How does a small protein grip a site made mostly of loops? On the DUF7848 domain-containing protein from Jiangella alkaliphila, a binder faces a proline-rich stretch, exposed backbone, aromatic rings, charges of both signs and some nonpolar helical surface.

Target sequence: MPTSGNPTSVERRILGATMPTDQPAAPPAPAPRYRARCPACRWTGRAFATYGTAEDAARDHARDKHHTTFVLDQYDMRVVGSTIHPFEAY

Starting binder, 93 residues: MKYLLLELASGETIKLKVKDDAYHLFVEKPNGNLVLLVWDSKGKILYNSRFDKDLDLFSIEKYDEDDEDDDEINSEWIYYGKAKVVSARIIEE

A model of the two together, with the target as the first chain:
Amino acid sequence: MPTSGNPTSVERRILGATMPTDQPAAPPAPAPRYRARCPACRWTGRAFATYGTAEDAARDHARDKHHTTFVLDQYDMRVVGSTIHPFEAY
Amino acid sequence: MKYLLLELASGETIKLKVKDDAYHLFVEKPNGNLVLLVWDSKGKILYNSRFDKDLDLFSIEKYDEDDEDDDEINSEWIYYGKAKVVSARIIEE
Repeated sequence: MPTSGNPTSVERRILGATMPTDQPAAPPAPAPRYRARCPACRWTGRAFATYGTAEDAARDHARDKHHTTFVLDQYDMRVVGSTIHPFEAY
Repeated sequence: MKYLLLELASGETIKLKVKDDAYHLFVEKPNGNLVLLVWDSKGKILYNSRFDKDLDLFSIEKYDEDDEDDDEINSEWIYYGKAKVVSARIIEE
């Protein structure tokens, strides 16, 4: 199967890219999308284009539920530095 | 009409309607979860999926096609199942 050039650090097992007729050198990246995540509740927040909005949702959840939260990007990977512990949620 | 045809480990197939300029990939996360992401040439996300190995649940989320300026990105869940994707390819019907 052809490999598309994605910027993630994870090796892809199944990769397909059906490009338009033009010859793009690299595919465009998906636009940023962020959402709060709480593993303890298995809760995932609404999707936002802005990191800060998703971080606010993660902070609110951490405060309200007393759980650790973080923010996921469009690849569902944790944004470095986004972890919020309940004692930090104010 | 173009579709992204997904084949699941169960033998089930799912067709996702896509534009001519759609891109897709599977991202295997370190915890073994496989994520499907589909987007267009402008980077707009069209579908996202997740597989939660703790729940043995695969789900697909479809994003709205409207170009909203709002920060919130609207979407709906269009599939839930207990089998992971094993292949994806573009077909035309």

All structures and outcomes here come from computation, not experiment. Each step makes one mutation in the running best binder and is compared with it.

## Step 1: Leu37Ile

Does Leu37Ile compromise predicted binding?

Result: It doesn't; it strengthens it, and Ile37 joins the running best. On a binder strand, Leu37 rests against the target's Pro30 and Tyr75, whereas isoleucine keeps only Tyr75. The contacts don't explain the gain, though β-branched side chains generally suit strands.

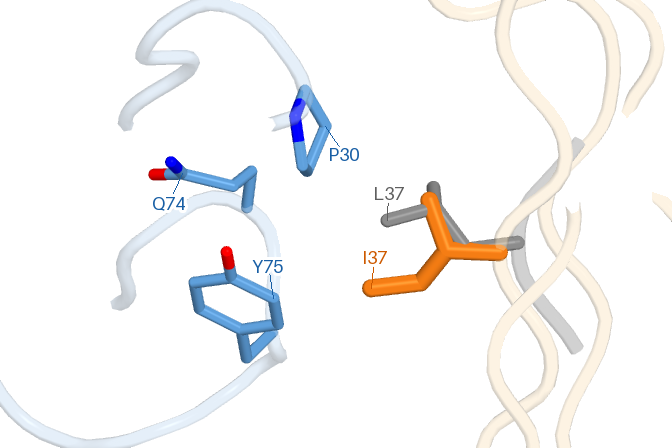
Leu37Ile near target Pro30, Gln74 and Tyr75, with the old side chain gray, the new one orange and target residues blue. Here and below, any dashes link polar atoms that lie close in one sampled model; the description keeps to bonds found in a majority of the models.

## Step 2: Gly43Ser

Does Gly43Ser strengthen the binder's modelled hold on the target?

Result: No, predicted binding gets far weaker, so glycine stays. In a binder loop, Gly43 hydrogen-bonds backbone to backbone with the target's Ala31. The serine variant cannot be placed reliably, suggesting that a side chain crowds this close approach or distorts the loop.

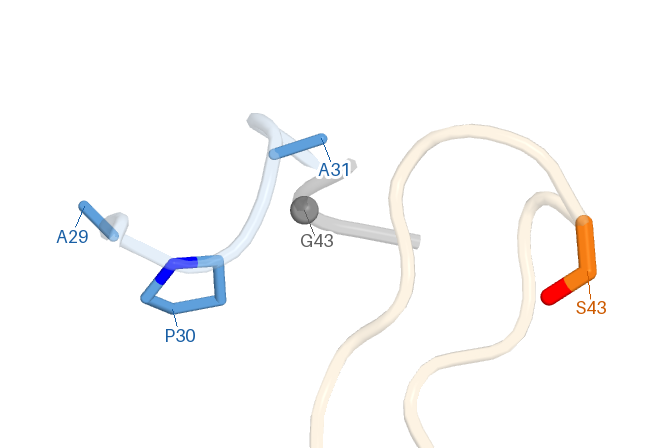
Gly43Ser laid onto the earlier pose, beside target Ala29, Pro30 and Ala31.

## Step 3: Phe58Ile

Is predicted binding better after Phe58Ile, or not?

Result: Better, yes, and Ile58 is carried forward. Neither side chain at this strand position keeps contact with the target, but the binder settles differently. Its Tyr23 now also meets the target's Gln23 and Pro24, and its His24 gains a backbone hydrogen bond with that glutamine. The benefit is probably indirect.

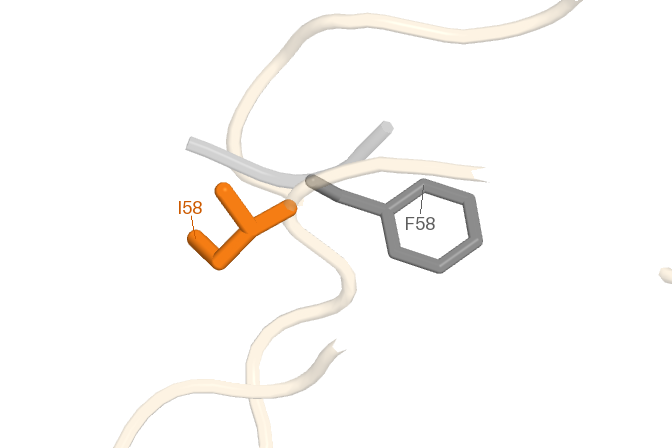
Phe58Ile with the old binder laid onto the new pose and no target residue close enough to draw.

## Step 4: Gly43Ala

Is predicted binding compromised by Gly43Ala?

Result: Yes, severely, and glycine again stays. As with serine, no trustworthy arrangement emerges to preserve the backbone bond to the target's Ala31. Since even a methyl group is too much, the loop probably needs glycine's small size or unusual backbone angles.

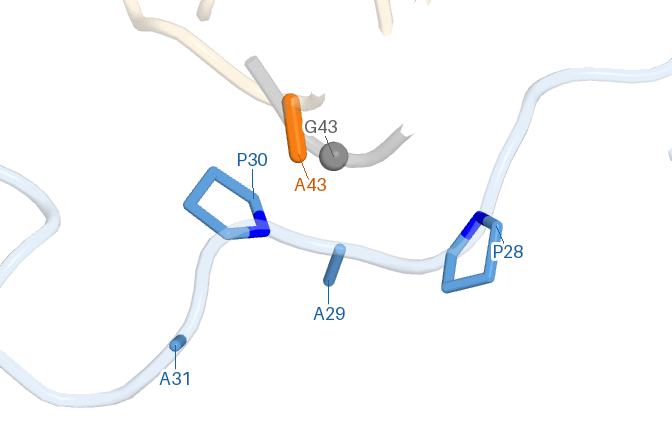
Gly43Ala beside target Pro28, Ala29, Pro30 and Ala31.

## Step 5: Lys29Ser

Does Lys29Ser tighten the predicted grip?

Result: No, modelled binding gets weaker, and lysine is retained. From its strand, the binder's Lys29 lies along the target's Asp76 and Met77 and hydrogen-bonds to the Asp76 backbone. Serine loses these contacts, presumably for lack of reach. The binder's Arg50 also moves away from the target's like-charged Arg33 and Arg35, evidently without compensating.

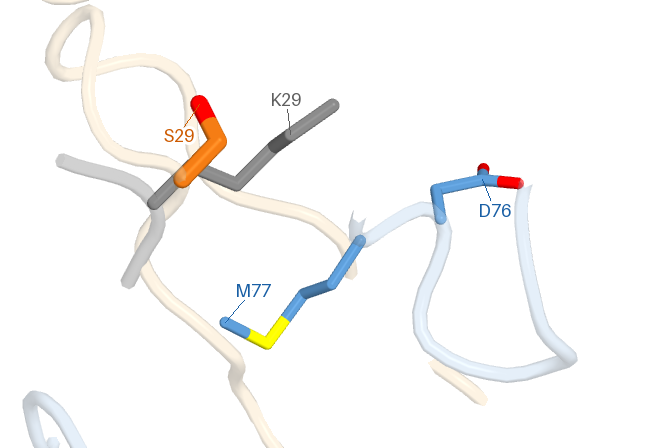
Lys29Ser beside target Asp76 and Met77.

## Step 6: Lys84Val

Is computed binding better after Lys84Val?

Result: Not better; about the same, so the running best stands. Neither residue in this binder loop engages the target consistently, which may be why losing the charge matters little.

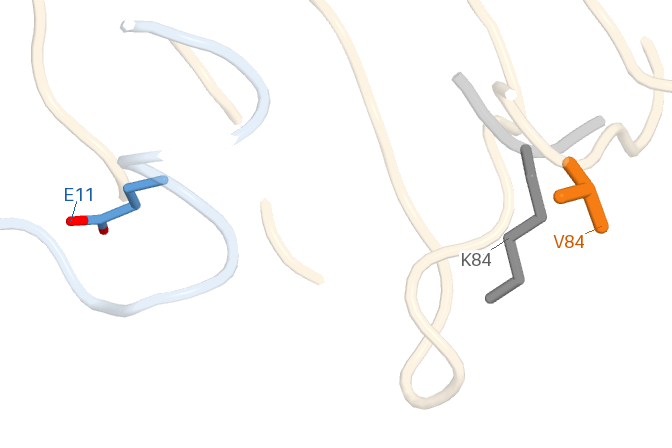
Lys84Val with target Glu11.

## Step 7: Val38Glu

Does Val38Glu compromise modelled binding?

Result: Yes, heavily, so valine remains. On a binder strand, Val38 makes a nonpolar contact with the target's Met19. The glutamate variant finds no dependable binding mode, plausibly because a carboxylate is costly to bury against methionine.

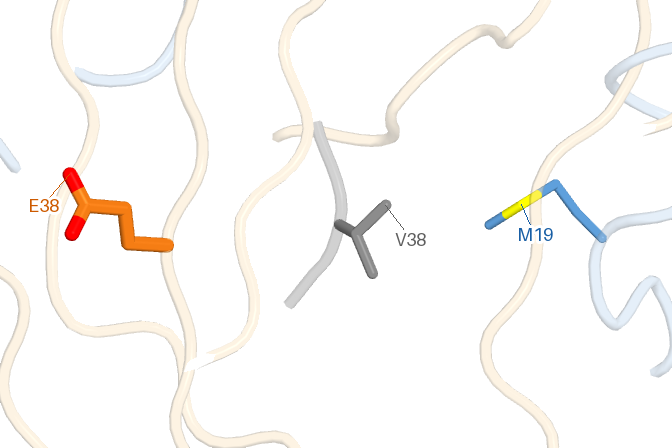
Val38Glu laid onto the earlier pose, beside target Met19.

## Step 8: Phe51Thr

Is Phe51Thr predicted to strengthen the binder's hold?

Result: No, it is expected to weaken it greatly, and is dropped. The strand residue Phe51 leans against Leu15 in a target helix. With threonine, the binder's placement becomes uncertain. A small, partly polar side chain probably cannot replace the ring, whether against the leucine or within the binder's fold.

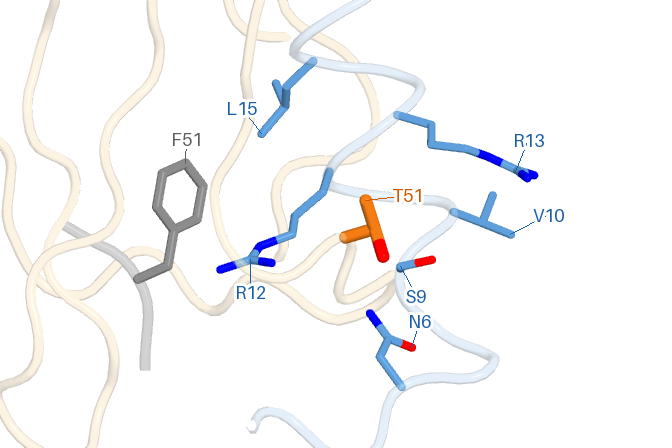
Phe51Thr laid onto the earlier pose, with target Asn6, Ser9, Val10, Arg12, Arg13 and Leu15.

## Step 9: Lys29Asn

Is predicted binding better after Lys29Asn, or not?

Result: It's worse, so lysine stays. Asparagine only grazes the target's Tyr75, Asp76 and Met77, losing lysine's hydrogen bond to the Asp76 backbone. The binder's Arg50 leaves the target's Arg33 and Arg35 but also loses its salt bridge to Asp76. Together with serine, this suggests that position 29 needs length, positive charge or both.

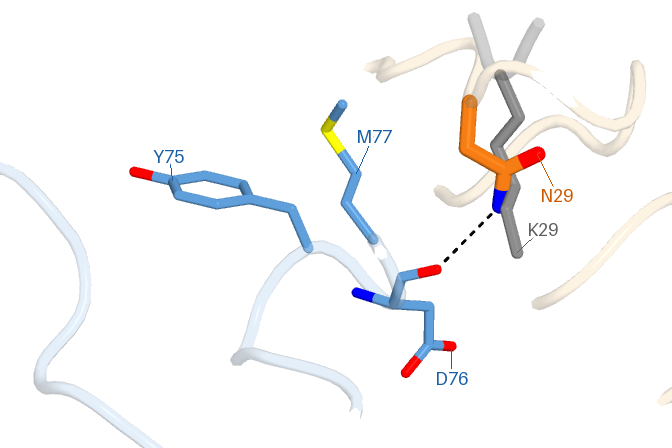
Lys29Asn beside target Tyr75, Asp76 and Met77.

## Step 10: Arg89Gln

Is modelled binding compromised by Arg89Gln?

Result: No, it is essentially intact, but with no gain the mutation is set aside. The binder's Arg89, on a strand, merely brushes the target's Thr18. Glutamine gives up that marginal contact, apparently at little cost.

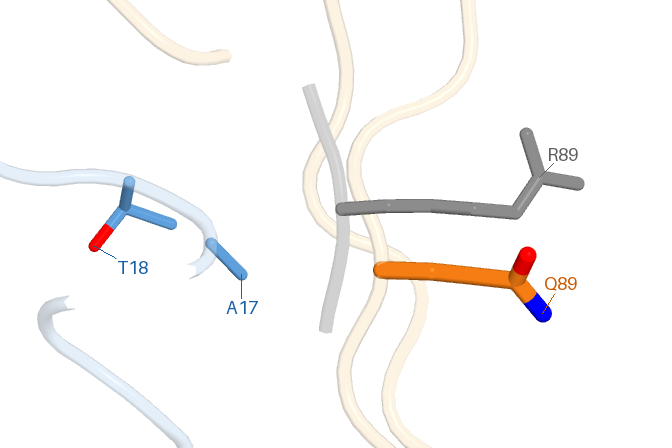
Arg89Gln near target Ala17 and Thr18.

## Step 11: Ile45Lys

Does Ile45Lys strengthen the computed hold on the target?

Result: No, predicted binding gets much weaker, and isoleucine is kept. In a binder loop, Ile45 sits against the target's Pro30. The lysine variant has no convincing docked position. Its charge probably suits neither the nonpolar proline ring nor the target's nearby Arg33 and Arg35.

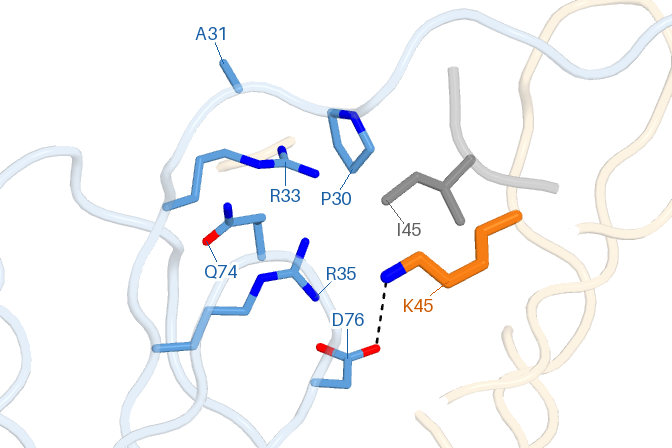
Ile45Lys among target Pro30, Ala31, Arg33, Arg35, Gln74 and Asp76.

## Step 12: Arg50Tyr

Is binding expected to be better after Arg50Tyr?

Result: Better, yes, and Tyr50 enters the running best. The strand residue Arg50 forms a salt bridge with the target's Asp76 but sits close to its Arg33 and Arg35. Neutral tyrosine only skims Arg35 and Asp76. Meanwhile the binder's Lys29 takes over the salt bridge, its Val35 meets Asp76, and its Ile45 reaches the target's Gln74. The likely advantage is less repulsion while Asp76 stays paired.

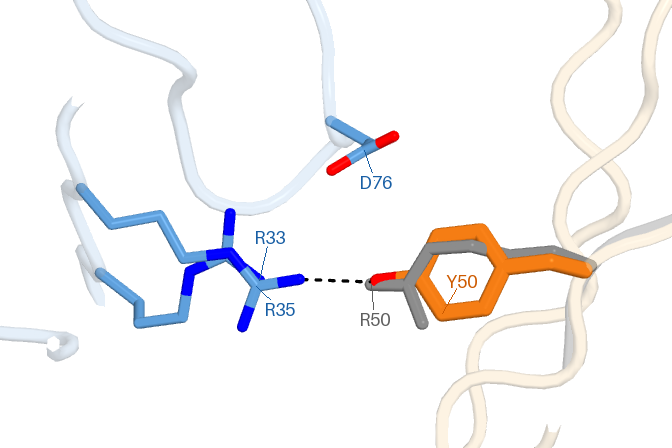
Arg50Tyr beside target Arg33, Arg35 and Asp76.

## Step 13: His24Ala

Does His24Ala compromise predicted binding?

Result: No, it holds about level, and the running best is unchanged. The strand residue His24 contacts the target's Met19 and Gln23, with a backbone hydrogen bond to the latter. Alanine loses these, and the binder repositions, parting its Leu4 from the target's Thr18 and its Tyr23 from the target's Gln23 and Pro24. These contacts seem dispensable, which cautions against crediting them for step 3.

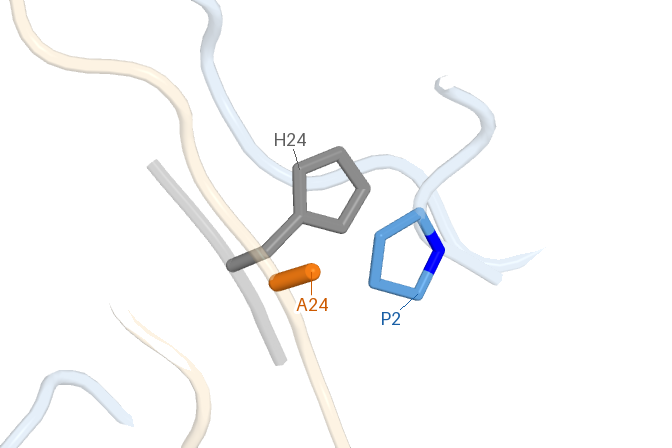
His24Ala with the old binder laid onto the new pose, and target Pro2.

## Step 14: Asp54Asn

Does Asp54Asn strengthen the modelled grip?

Result: No, predicted binding stays roughly where it was, so aspartate remains. Neither residue in this binder loop has a lasting target contact, and swapping the acid for a similarly sized amide appears harmless.

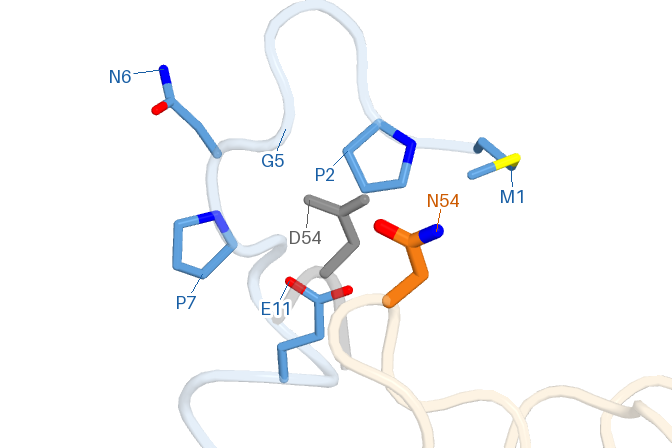
Asp54Asn with target Met1, Pro2, Gly5, Asn6, Pro7 and Glu11.

## Step 15: Phe26Ala

Is computed binding better after Phe26Ala, or not?

Result: Not better; about unchanged, and the mutation is not kept. The strand residue Phe26 touches the target's Leu15. Alanine instead meets the target's Glu11 and makes a backbone hydrogen bond with it. The binder's Leu36 also reaches Glu11, while its Leu4 and His24 lose the target's Thr18 and Met19, respectively. Gains and losses may cancel.

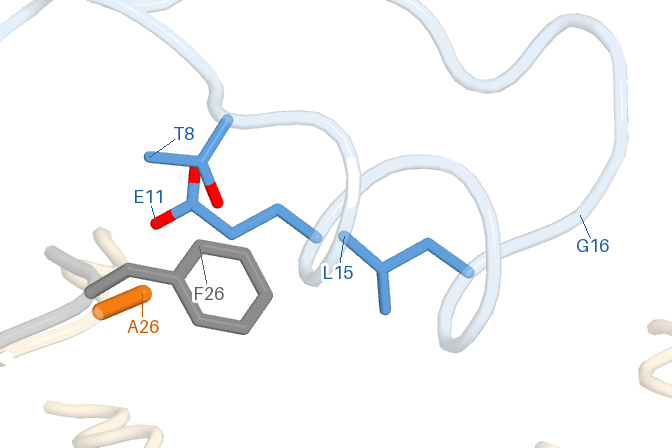
Phe26Ala beside target Thr8, Glu11, Leu15 and Gly16.

## Step 16: Ala22Val

Is predicted binding compromised by Ala22Val?

Result: No, it is about the same, and the running best keeps alanine. Ala22, in a binder loop, makes no persistent contact, whereas valine reaches the target's Pro20. This added nonpolar contact may be too peripheral to matter.

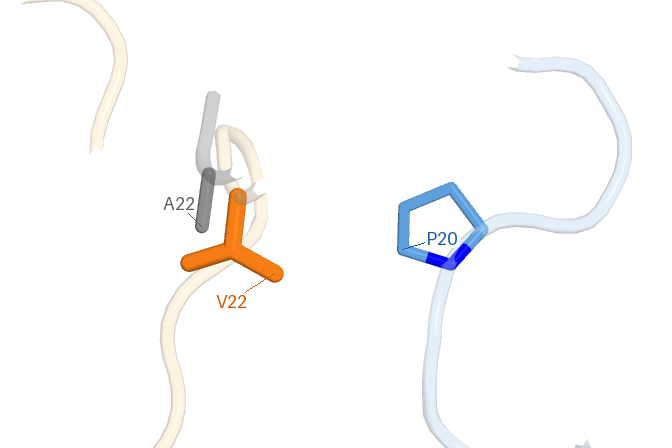
Ala22Val beside target Pro20.

## Step 17: Asp54Phe

Does Asp54Phe strengthen the binder's predicted hold?

Result: No, modelled binding gets far weaker, and aspartate stays. Neither residue holds on to the target, but the binder moves, its Leu4 leaving the target's Thr18 and its Tyr23 leaving the target's Gln23 and Pro24. Step 13 loses these contacts harmlessly, so they don't explain the drop. Since asparagine is tolerated, a bulky nonpolar ring may disturb this loop.

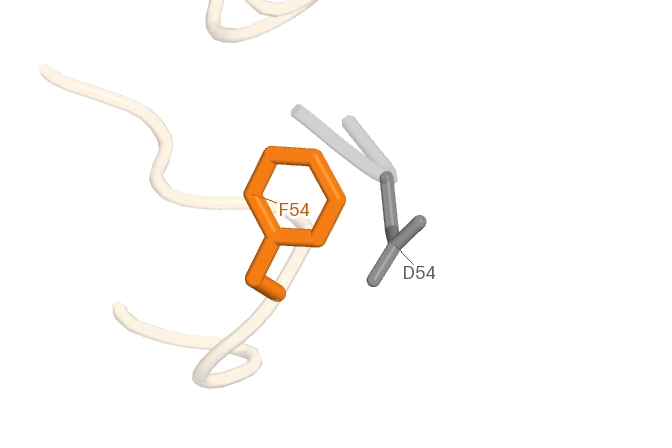
Asp54Phe with the old binder laid onto the new pose and no target residue close enough to draw.

## What this target wants

The overall best design is Leu37Ile/Arg50Tyr/Phe58Ile, with a confidently modelled interface and far better predicted binding than the start.

Final binder: MKYLLLELASGETIKLKVKDDAYHLFVEKPNGNLVLIVWDSKGKILYNSYFDKDLDLISIEKYDEDDEDDDEINSEWIYYGKAKVVSARIIEE

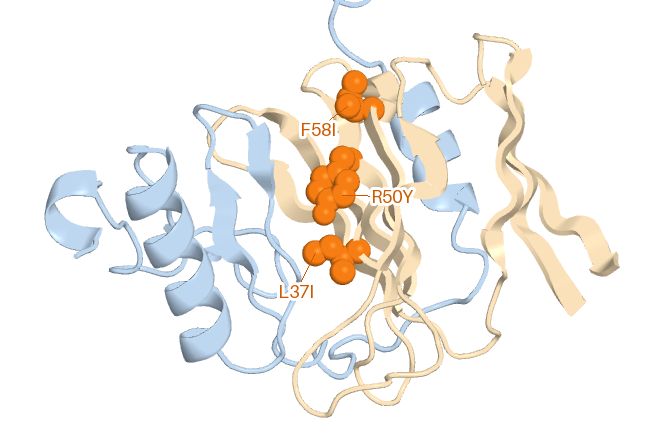
The final complex, with the target pale blue, the binder pale orange and side chains that differ from the start as orange spheres.

The predictions favor a binder with Gly43 against the backbone of the target's Ala31, and nonpolar Val38, Ile45 and Phe51 against the target's Met19, Pro30 and Leu15, respectively. They prefer isoleucine at binder position 37, against the target's Tyr75, and at position 58, away from direct contact. For the target's Asp76, they favor the long, positive binder Lys29, with neutral Tyr50 nearby.

Other modelled contacts are never tested by mutation. The binder's Trp39 lies along target residues 28 to 30, its Glu61 and Tyr63 engage the target's Arg35 and Arg33, and its loop from Asp71 to Asn74 runs beside target residues 46 to 50.

On the binder, the predictions argue against a side chain at 43, short neutral residues at 29, charge at 38 or 45, a small polar residue at 51, a bulky ring at 54, and a positive charge at 50 facing the target's arginines.